# Reading a nanobody interface on a DsrE family protein

The starting design was a 122-residue nanobody that sat against a bacterial DsrE family protein, using its three CDR loops and part of its framework.

Target sequence: MKKVAIFVHAGENELGRAVHGLLYAQEIHEAGGEVKLIFDGQGTLWIPRFEDPSHPMNPLYKKVKDLGVIEACEYCAGAFGAKEDIQKASIASVNEYEGHASIAKLISEDYQIITL

Starting design: EVQLLESGGGEVQPGGSLRLSCAASGSTLEGIFLSWYRQAPGKQREWVSTILDARNIYYAESVKGRFTISRDNAKNTLYLQMSSLRAEDTAVYYCARWDGYNDTDGGAKSYWGQGTLVTVKP

Modelled complex:
Amino acid sequence: MKKVAIFVHAGENELGRAVHGLLYAQEIHEAGGEVKLIFDGQGTLWIPRFEDPSHPMNPLYKKVKDLGVIEACEYCAGAFGAKEDIQKASIASVNEYEGHASIAKLISEDYQIITL
Amino acid sequence: EVQLLESGGGEVQPGGSLRLSCAASGSTLEGIFLSWYRQAPGKQREWVSTILDARNIYYAESVKGRFTISRDNAKNTLYLQMSSLRAEDTAVYYCARWDGYNDTDGGAKSYWGQGTLVTVKP
């Protein structure tokens, strides 16, 4: 059984890394794995970018979003101004460690961690 | 210096076909995320199609089933085959490359061509 949590920290200039977060999540899910795709830090801004219907990766993003595997760090979404956009997109916010996603909890639940 | 040059536009009757080309110089298109966009007079530029790889080819709903994106890596050229053209397809068509590693001016992460005009007669 494979459990993977993918954290996306990629900045605005790192479209390829953010897109690979989507591609990895899709591949792991298709292989029968359990996956979480977590947008964290400035990576939380990828949610409003990908939600734009004119973004070239919007279709891939929507496909991965429909799998129900996307989450966002609540604290960081607030800090980078993405909180309202994430709520409008119905993306789950996580806040289990001081307002952040809890990496220690994921590790204790046998998640392998990938950071992008 | 990366340059993209669109060609193949022109006038066509409703229901007709055109093939647009986007030739690249200064860099390879192989392994790069590629898109077509269009801009009709008085409207915002809109996304038409994206090709990432063989499994990830996407189209706007308005062109699905009528347009086909493809690339020829040996010729360093991106294509858009358009069929069943309608009046609402009249626009300047632009190819774009999306480079995840290169810095771009003003926060832009893409390179754009000059555009090629497609006119579908009423």

Nothing here was measured; all structures and outcomes were computed. Numbering runs sequentially along each chain, without an antibody scheme.

From the binder's framework, Y37 hydrogen-bonded to the backbone of target S54, and W47 lay against target S54 and P59. F33 in CDR1 covered target V19 and M57. In CDR2, T50, L52 and Y58 lined the target's P56, M57, P59 and L60, while R55 formed a salt bridge with target E30. W98 in CDR3 rested on target L15 and P56.

## 1. S35R

S35, in CDR1, only grazed target P56. Under the S35R variant, interaction was predicted to be strongly disfavoured relative to the start, which remained the incumbent, the best design so far. No reliable pose emerged, probably because a long, charged arginine did not suit this small site.

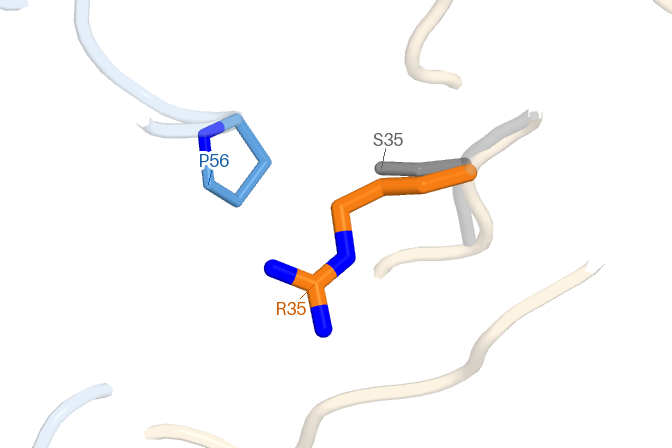
S35R laid onto the earlier pose beside target P56, with the old side chain gray, the new one orange and the target's residues blue. The close-ups each come from a single predicted structure, whose polar contacts are dashed; the description keeps to bonds found in a majority of the models.

## 2. G100L

G100, in CDR3, brushed target N13 through G16. Carrying G100L, the binder was expected to attach far less firmly, and the edit was dropped. The complex could not be modelled with confidence, suggesting that leucine was hard to accommodate in these surroundings.

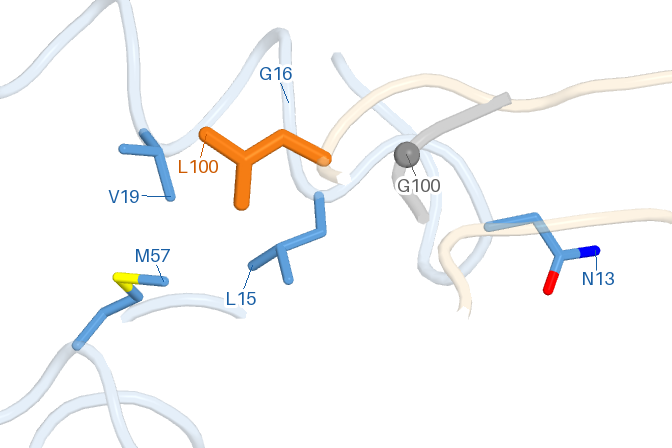
G100L with target N13, L15, G16, V19 and M57.

## 3. Y58D

Y58, in CDR2, lay across target P59 and L60. Introducing Y58D sharply decreased predicted affinity, and tyrosine stayed. No convincing pose remained; a short, charged aspartate was presumably poor cover for this nonpolar patch.

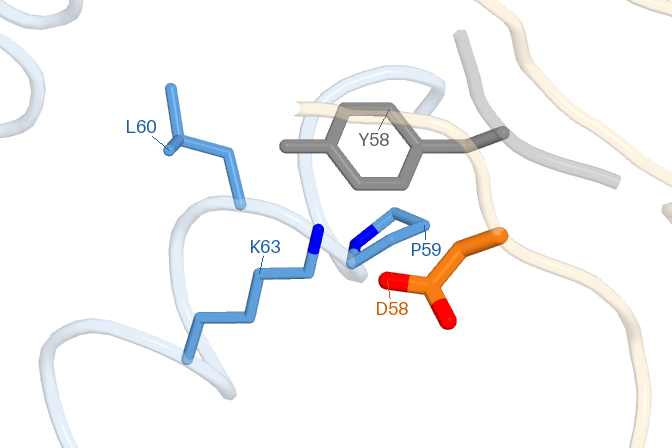
Y58D with target P59, L60 and K63.

## 4. D105G

D105, in CDR3, had no lasting contact with the target. Under D105G, the computed interaction was essentially unaffected, and the incumbent stood. Glycine made no steady contact either, so the acidic side chain appeared dispensable.

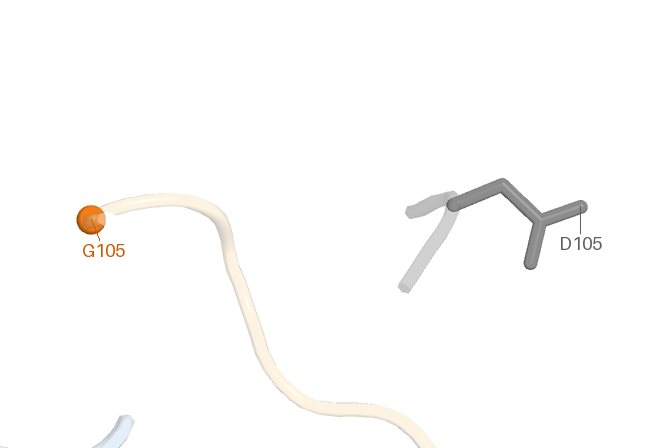
D105G, with the old binder laid onto the new pose and no target residue close enough to draw.

## 5. G100K

G100K placed a lysine where the CDR3 glycine skimmed target N13 through G16. The binder was predicted to attach about as firmly, and the edit was not kept. Lysine lightly touched target N13, E14 and L15, while binder D103 gained a hydrogen bond to target H55 and binder T104 met target E12. Being flexible and unbranched, lysine may have bent out of the way.

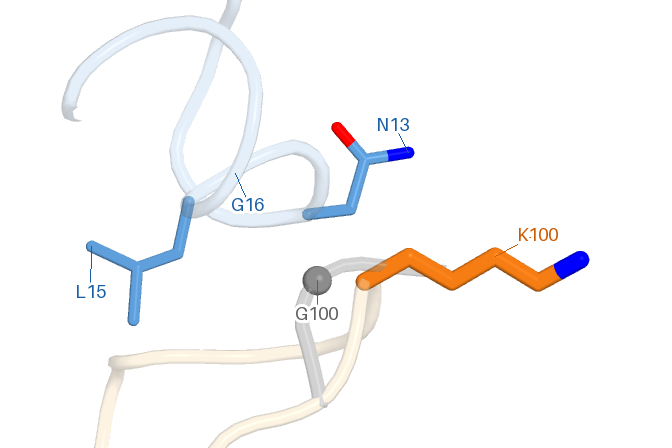
G100K with target N13, L15 and G16.

## 6. L52F

L52, in CDR2, leaned on target M57. Introducing L52F greatly reduced modelled affinity, so leucine was retained. The variant found no dependable pose. Both residues are hydrophobic, which pointed to the ring's size and rigidity as the likely problem.

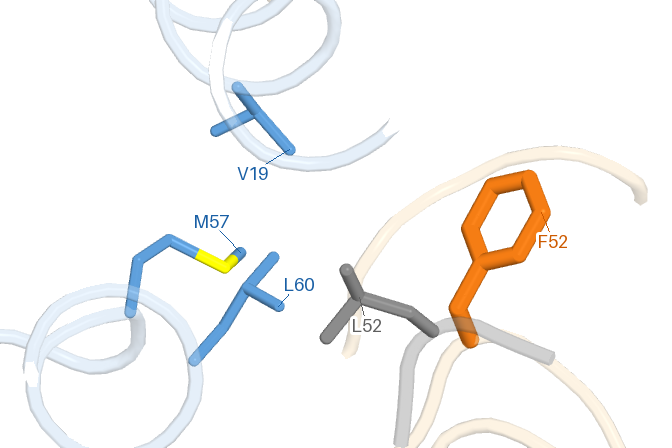
L52F laid onto the earlier pose, with target V19, M57 and L60.

## 7. Y58H

Y58H exchanged the CDR2 tyrosine over target P59 and L60 for histidine. Interaction was predicted to be heavily disfavoured, and the incumbent held. The binder could not be placed reliably, perhaps because a smaller, more polar ring could not reproduce tyrosine's packing.

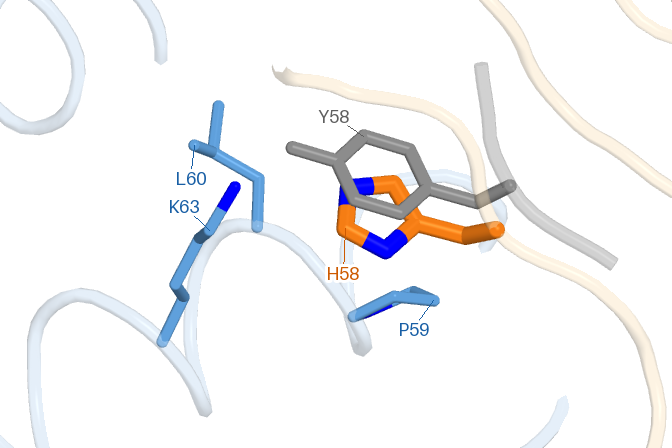
Y58H with target P59, L60 and K63.

## 8. A108E

A108, in CDR3, made no steady target contact. Carrying A108E, the binder was expected to attach more firmly, and this variant became the incumbent. Glutamate packed against target W46 and R49, formed a salt bridge with that arginine and hydrogen-bonded to target H55, while its backbone bonded to that of target E12. Binder Y101 also gained contact with target R17. The longer, acidic side chain apparently reached partners that alanine could not.

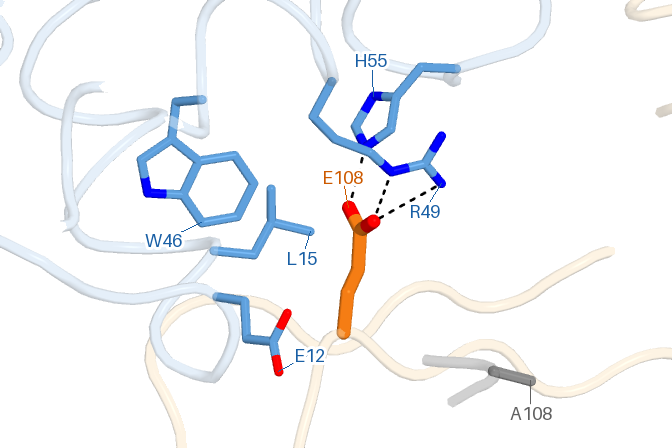
A108E, with the old binder laid onto the new pose, among target E12, L15, W46, R49 and H55.

## 9. Y58V

Y58V put valine in place of the CDR2 ring covering target P59 and L60. Predicted affinity fell steeply, and the edit was discarded. No trustworthy pose was found. Valine, though nonpolar, was probably too short to span the patch.

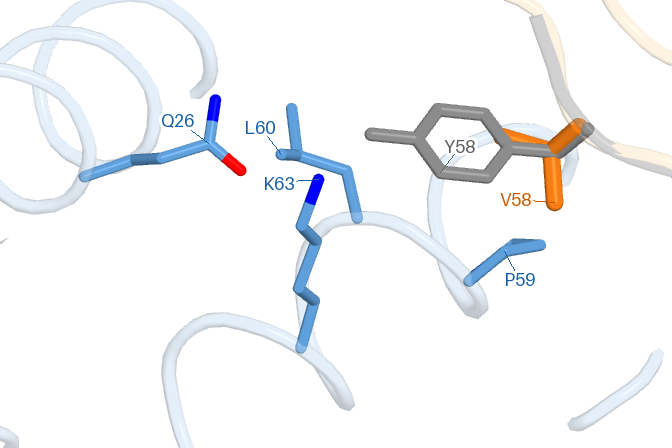
Y58V laid onto the earlier pose, with target Q26, P59, L60 and K63.

## 10. T50R

T50, in CDR2, nestled against target P56 and hydrogen-bonded to its backbone. Under T50R, the modelled interaction was strongly disfavoured, and threonine stayed. The pose became uncertain; arginine likely crowded the site and forfeited the close hydroxyl bond.

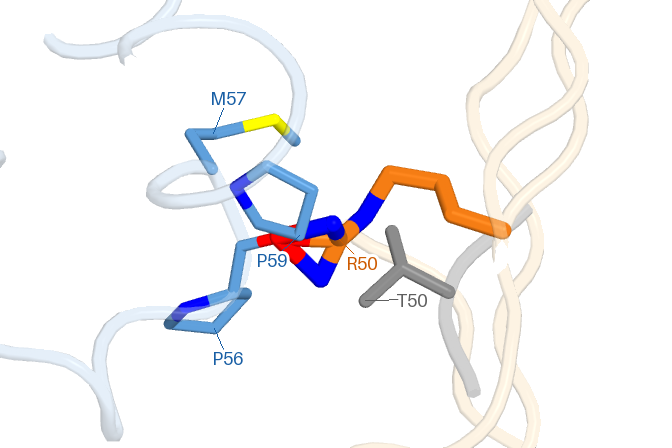
T50R with target P56, M57 and P59.

## 11. E108S

E108, in CDR3, engaged target E12, W46, R49 and H55. Carrying E108S, the binder was predicted to attach less firmly, so glutamate remained. Serine hydrogen-bonded to the backbone of target E12 but lost the other partners, suggesting that glutamate's reach and charge mattered.

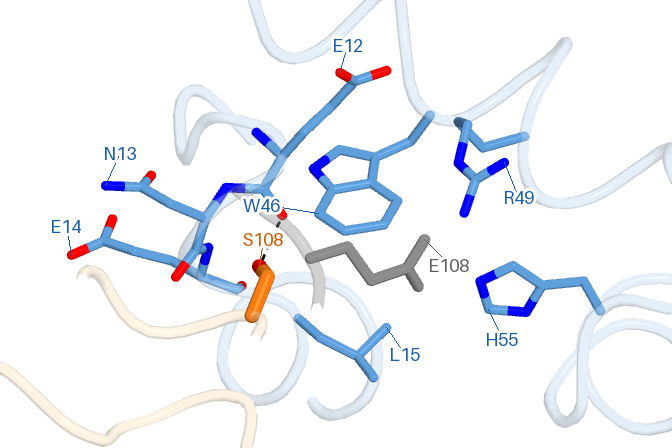
E108S with nearby target residues, including E12, W46, R49 and H55.

## 12. F33L

In the incumbent, F33 of CDR1 pressed against target G16, V19 and M57. Introducing F33L increased computed affinity, and the edit was carried forward alongside A108E. Leucine settled on target P56 and M57. Binder L52 and Y101 lost their packing with target M57 and R17, respectively, and binder N56 lost a hydrogen bond to target Q26. A smaller side chain may have fitted more easily, but the contacts alone did not explain the gain.

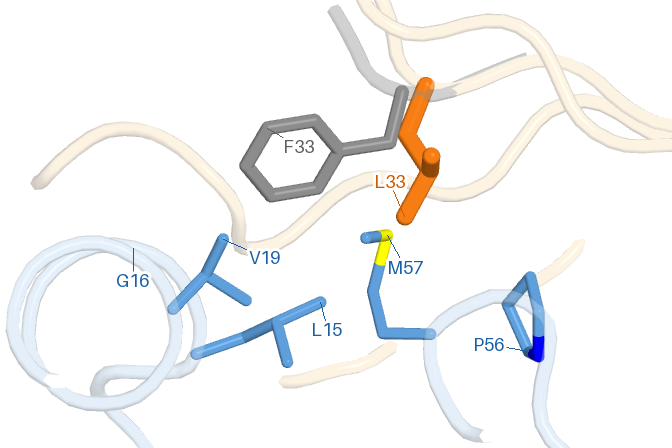
F33L with target L15, G16, V19, P56 and M57.

## 13. S35D

S35, in CDR1, still just reached target P56. Under S35D, interaction was predicted to be greatly disfavoured, leaving the incumbent in place. Aspartate found no steady partner, and the pose shifted. Binder Y37 lost its bond to target S54, binder L33 left target P56, and binder W47 moved from target P59 to P56. Binder T50 and L52 picked up target M57 and L23, respectively. As with arginine, added charge and bulk seemed poorly tolerated.

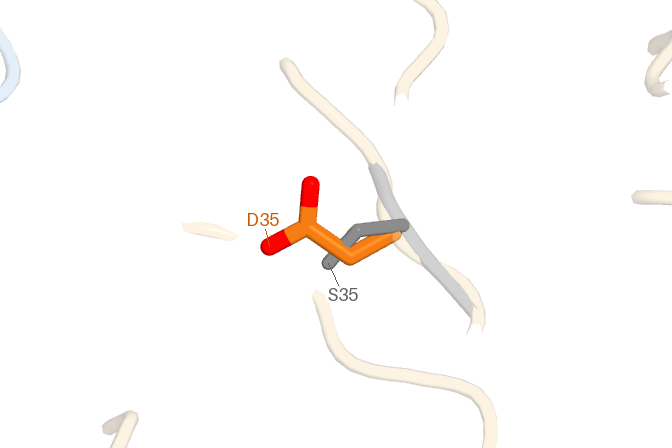
S35D, with the old binder laid onto the new pose and no target residue near enough to draw.

## 14. G100L

G100 of CDR3 now formed backbone-to-backbone hydrogen bonds with target L15 and G16. Carrying G100L, this binder was expected to attach far more firmly, and it became the incumbent. Leucine kept those bonds and packed against target G16. Binder N102 gained backbone hydrogen bonding with target N13, and binder L52 regained target M57, although binder Y101 left target G16.

The same edit had fared very badly in variant 2. A108E and F33L had arrived since, and either or both may have seated the loop so that leucine fitted.

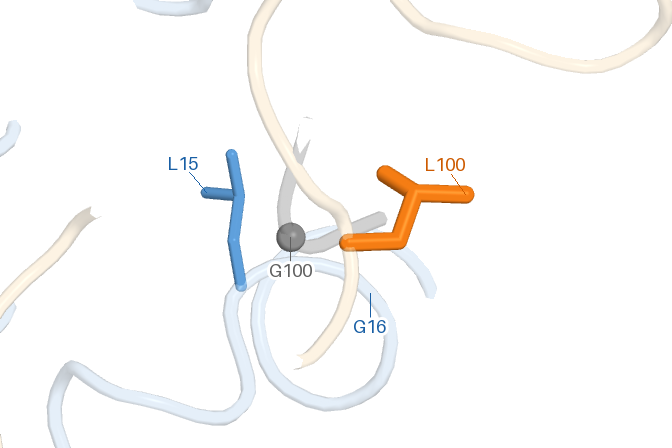
G100L with target L15 and G16.

## 15. T50F

T50 of CDR2 still held target P56 through packing and a hydrogen bond. Introducing T50F severely lowered predicted affinity, and the edit was rejected. No clear pose resulted, plausibly because phenylalanine is bulky and has no hydroxyl.

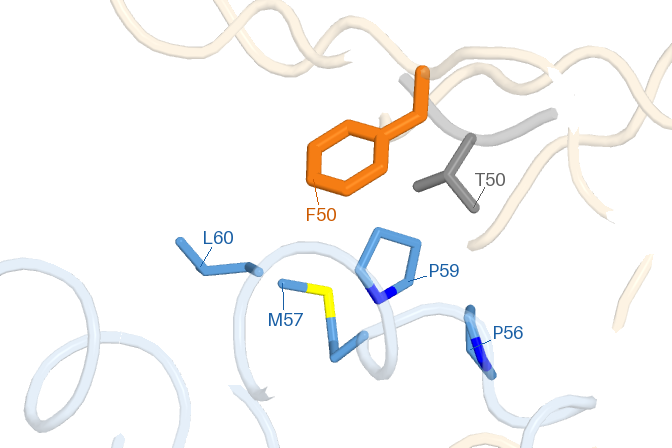
T50F with target P56, M57, P59 and L60.

## 16. T104S

T104, in CDR3, had no persistent target contact. Under T104S, the computed interaction was about the same, and the incumbent stayed. Serine also remained unengaged, so the lost methyl group probably mattered little.

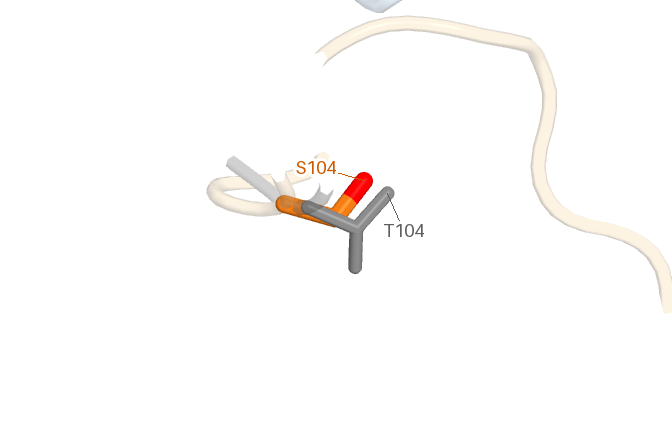
T104S, with no target residue close enough to show.

## 17. G107S

G107, in CDR3, lightly touched target E12 and N13. Carrying G107S, the binder was predicted to attach with roughly equal firmness, and glycine was kept. Serine brushed the same residues, apparently adding little. Binder L52 lost its packing against target M57 without evident cost.

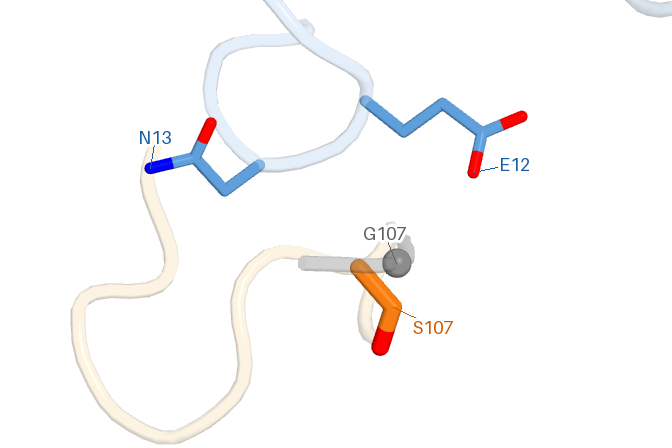
G107S with target E12 and N13.

## 18. T50Y

T50Y replaced the CDR2 threonine bonded to the backbone of target P56 with tyrosine. The edit drastically decreased modelled affinity and was set aside. No credible pose appeared. Tyrosine has a hydroxyl, but its large ring likely held that group too far out and crowded the site.

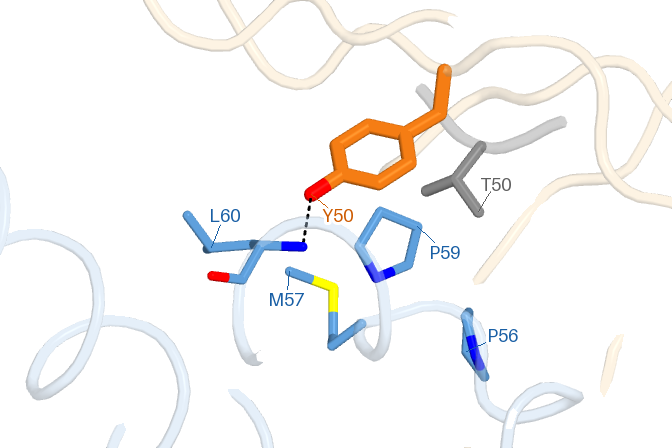
T50Y with target P56, M57, P59 and L60.

## What this target wants from a binder

The best design combined F33L, G100L and A108E. It was predicted to bind far better than the start, with a confidently modelled interface.

Final design: EVQLLESGGGEVQPGGSLRLSCAASGSTLEGILLSWYRQAPGKQREWVSTILDARNIYYAESVKGRFTISRDNAKNTLYLQMSSLRAEDTAVYYCARWDLYNDTDGGEKSYWGQGTLVTVKP

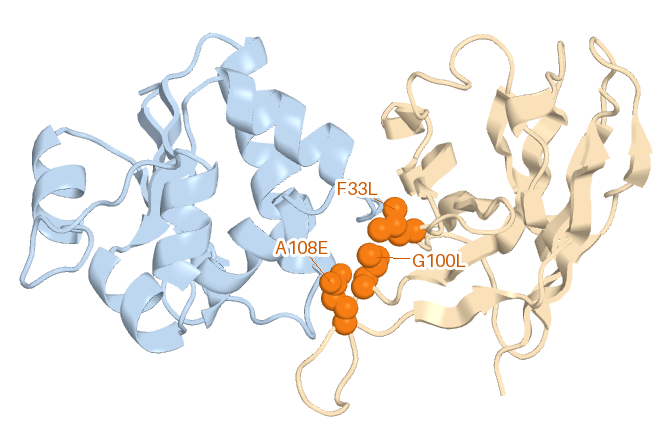
The final complex, with the target pale blue, the binder pale orange and the side chains changed by F33L, G100L and A108E as orange spheres.

The predictions favoured close, mostly nonpolar cover of the target's S54 to L60 stretch. That meant leucines at binder positions 33 and 52, aromatic W47, Y58 and W98, and the hydroxyls of Y37 and T50 bonded to target backbone.

In CDR3, they favoured glutamate at 108 facing target R49 and H55, and backbone pairing of binder L100 and N102 with target N13, L15 and G16, while binder Y101 rested on target E14. Leucine at 100 helped only in the design already carrying F33L and A108E. The edits at 104, 105 and 107 made little difference.

In the binder, the predictions argued against charged residues at 35, bulky ones at 50, phenylalanine at 52 and smaller substitutes for Y58.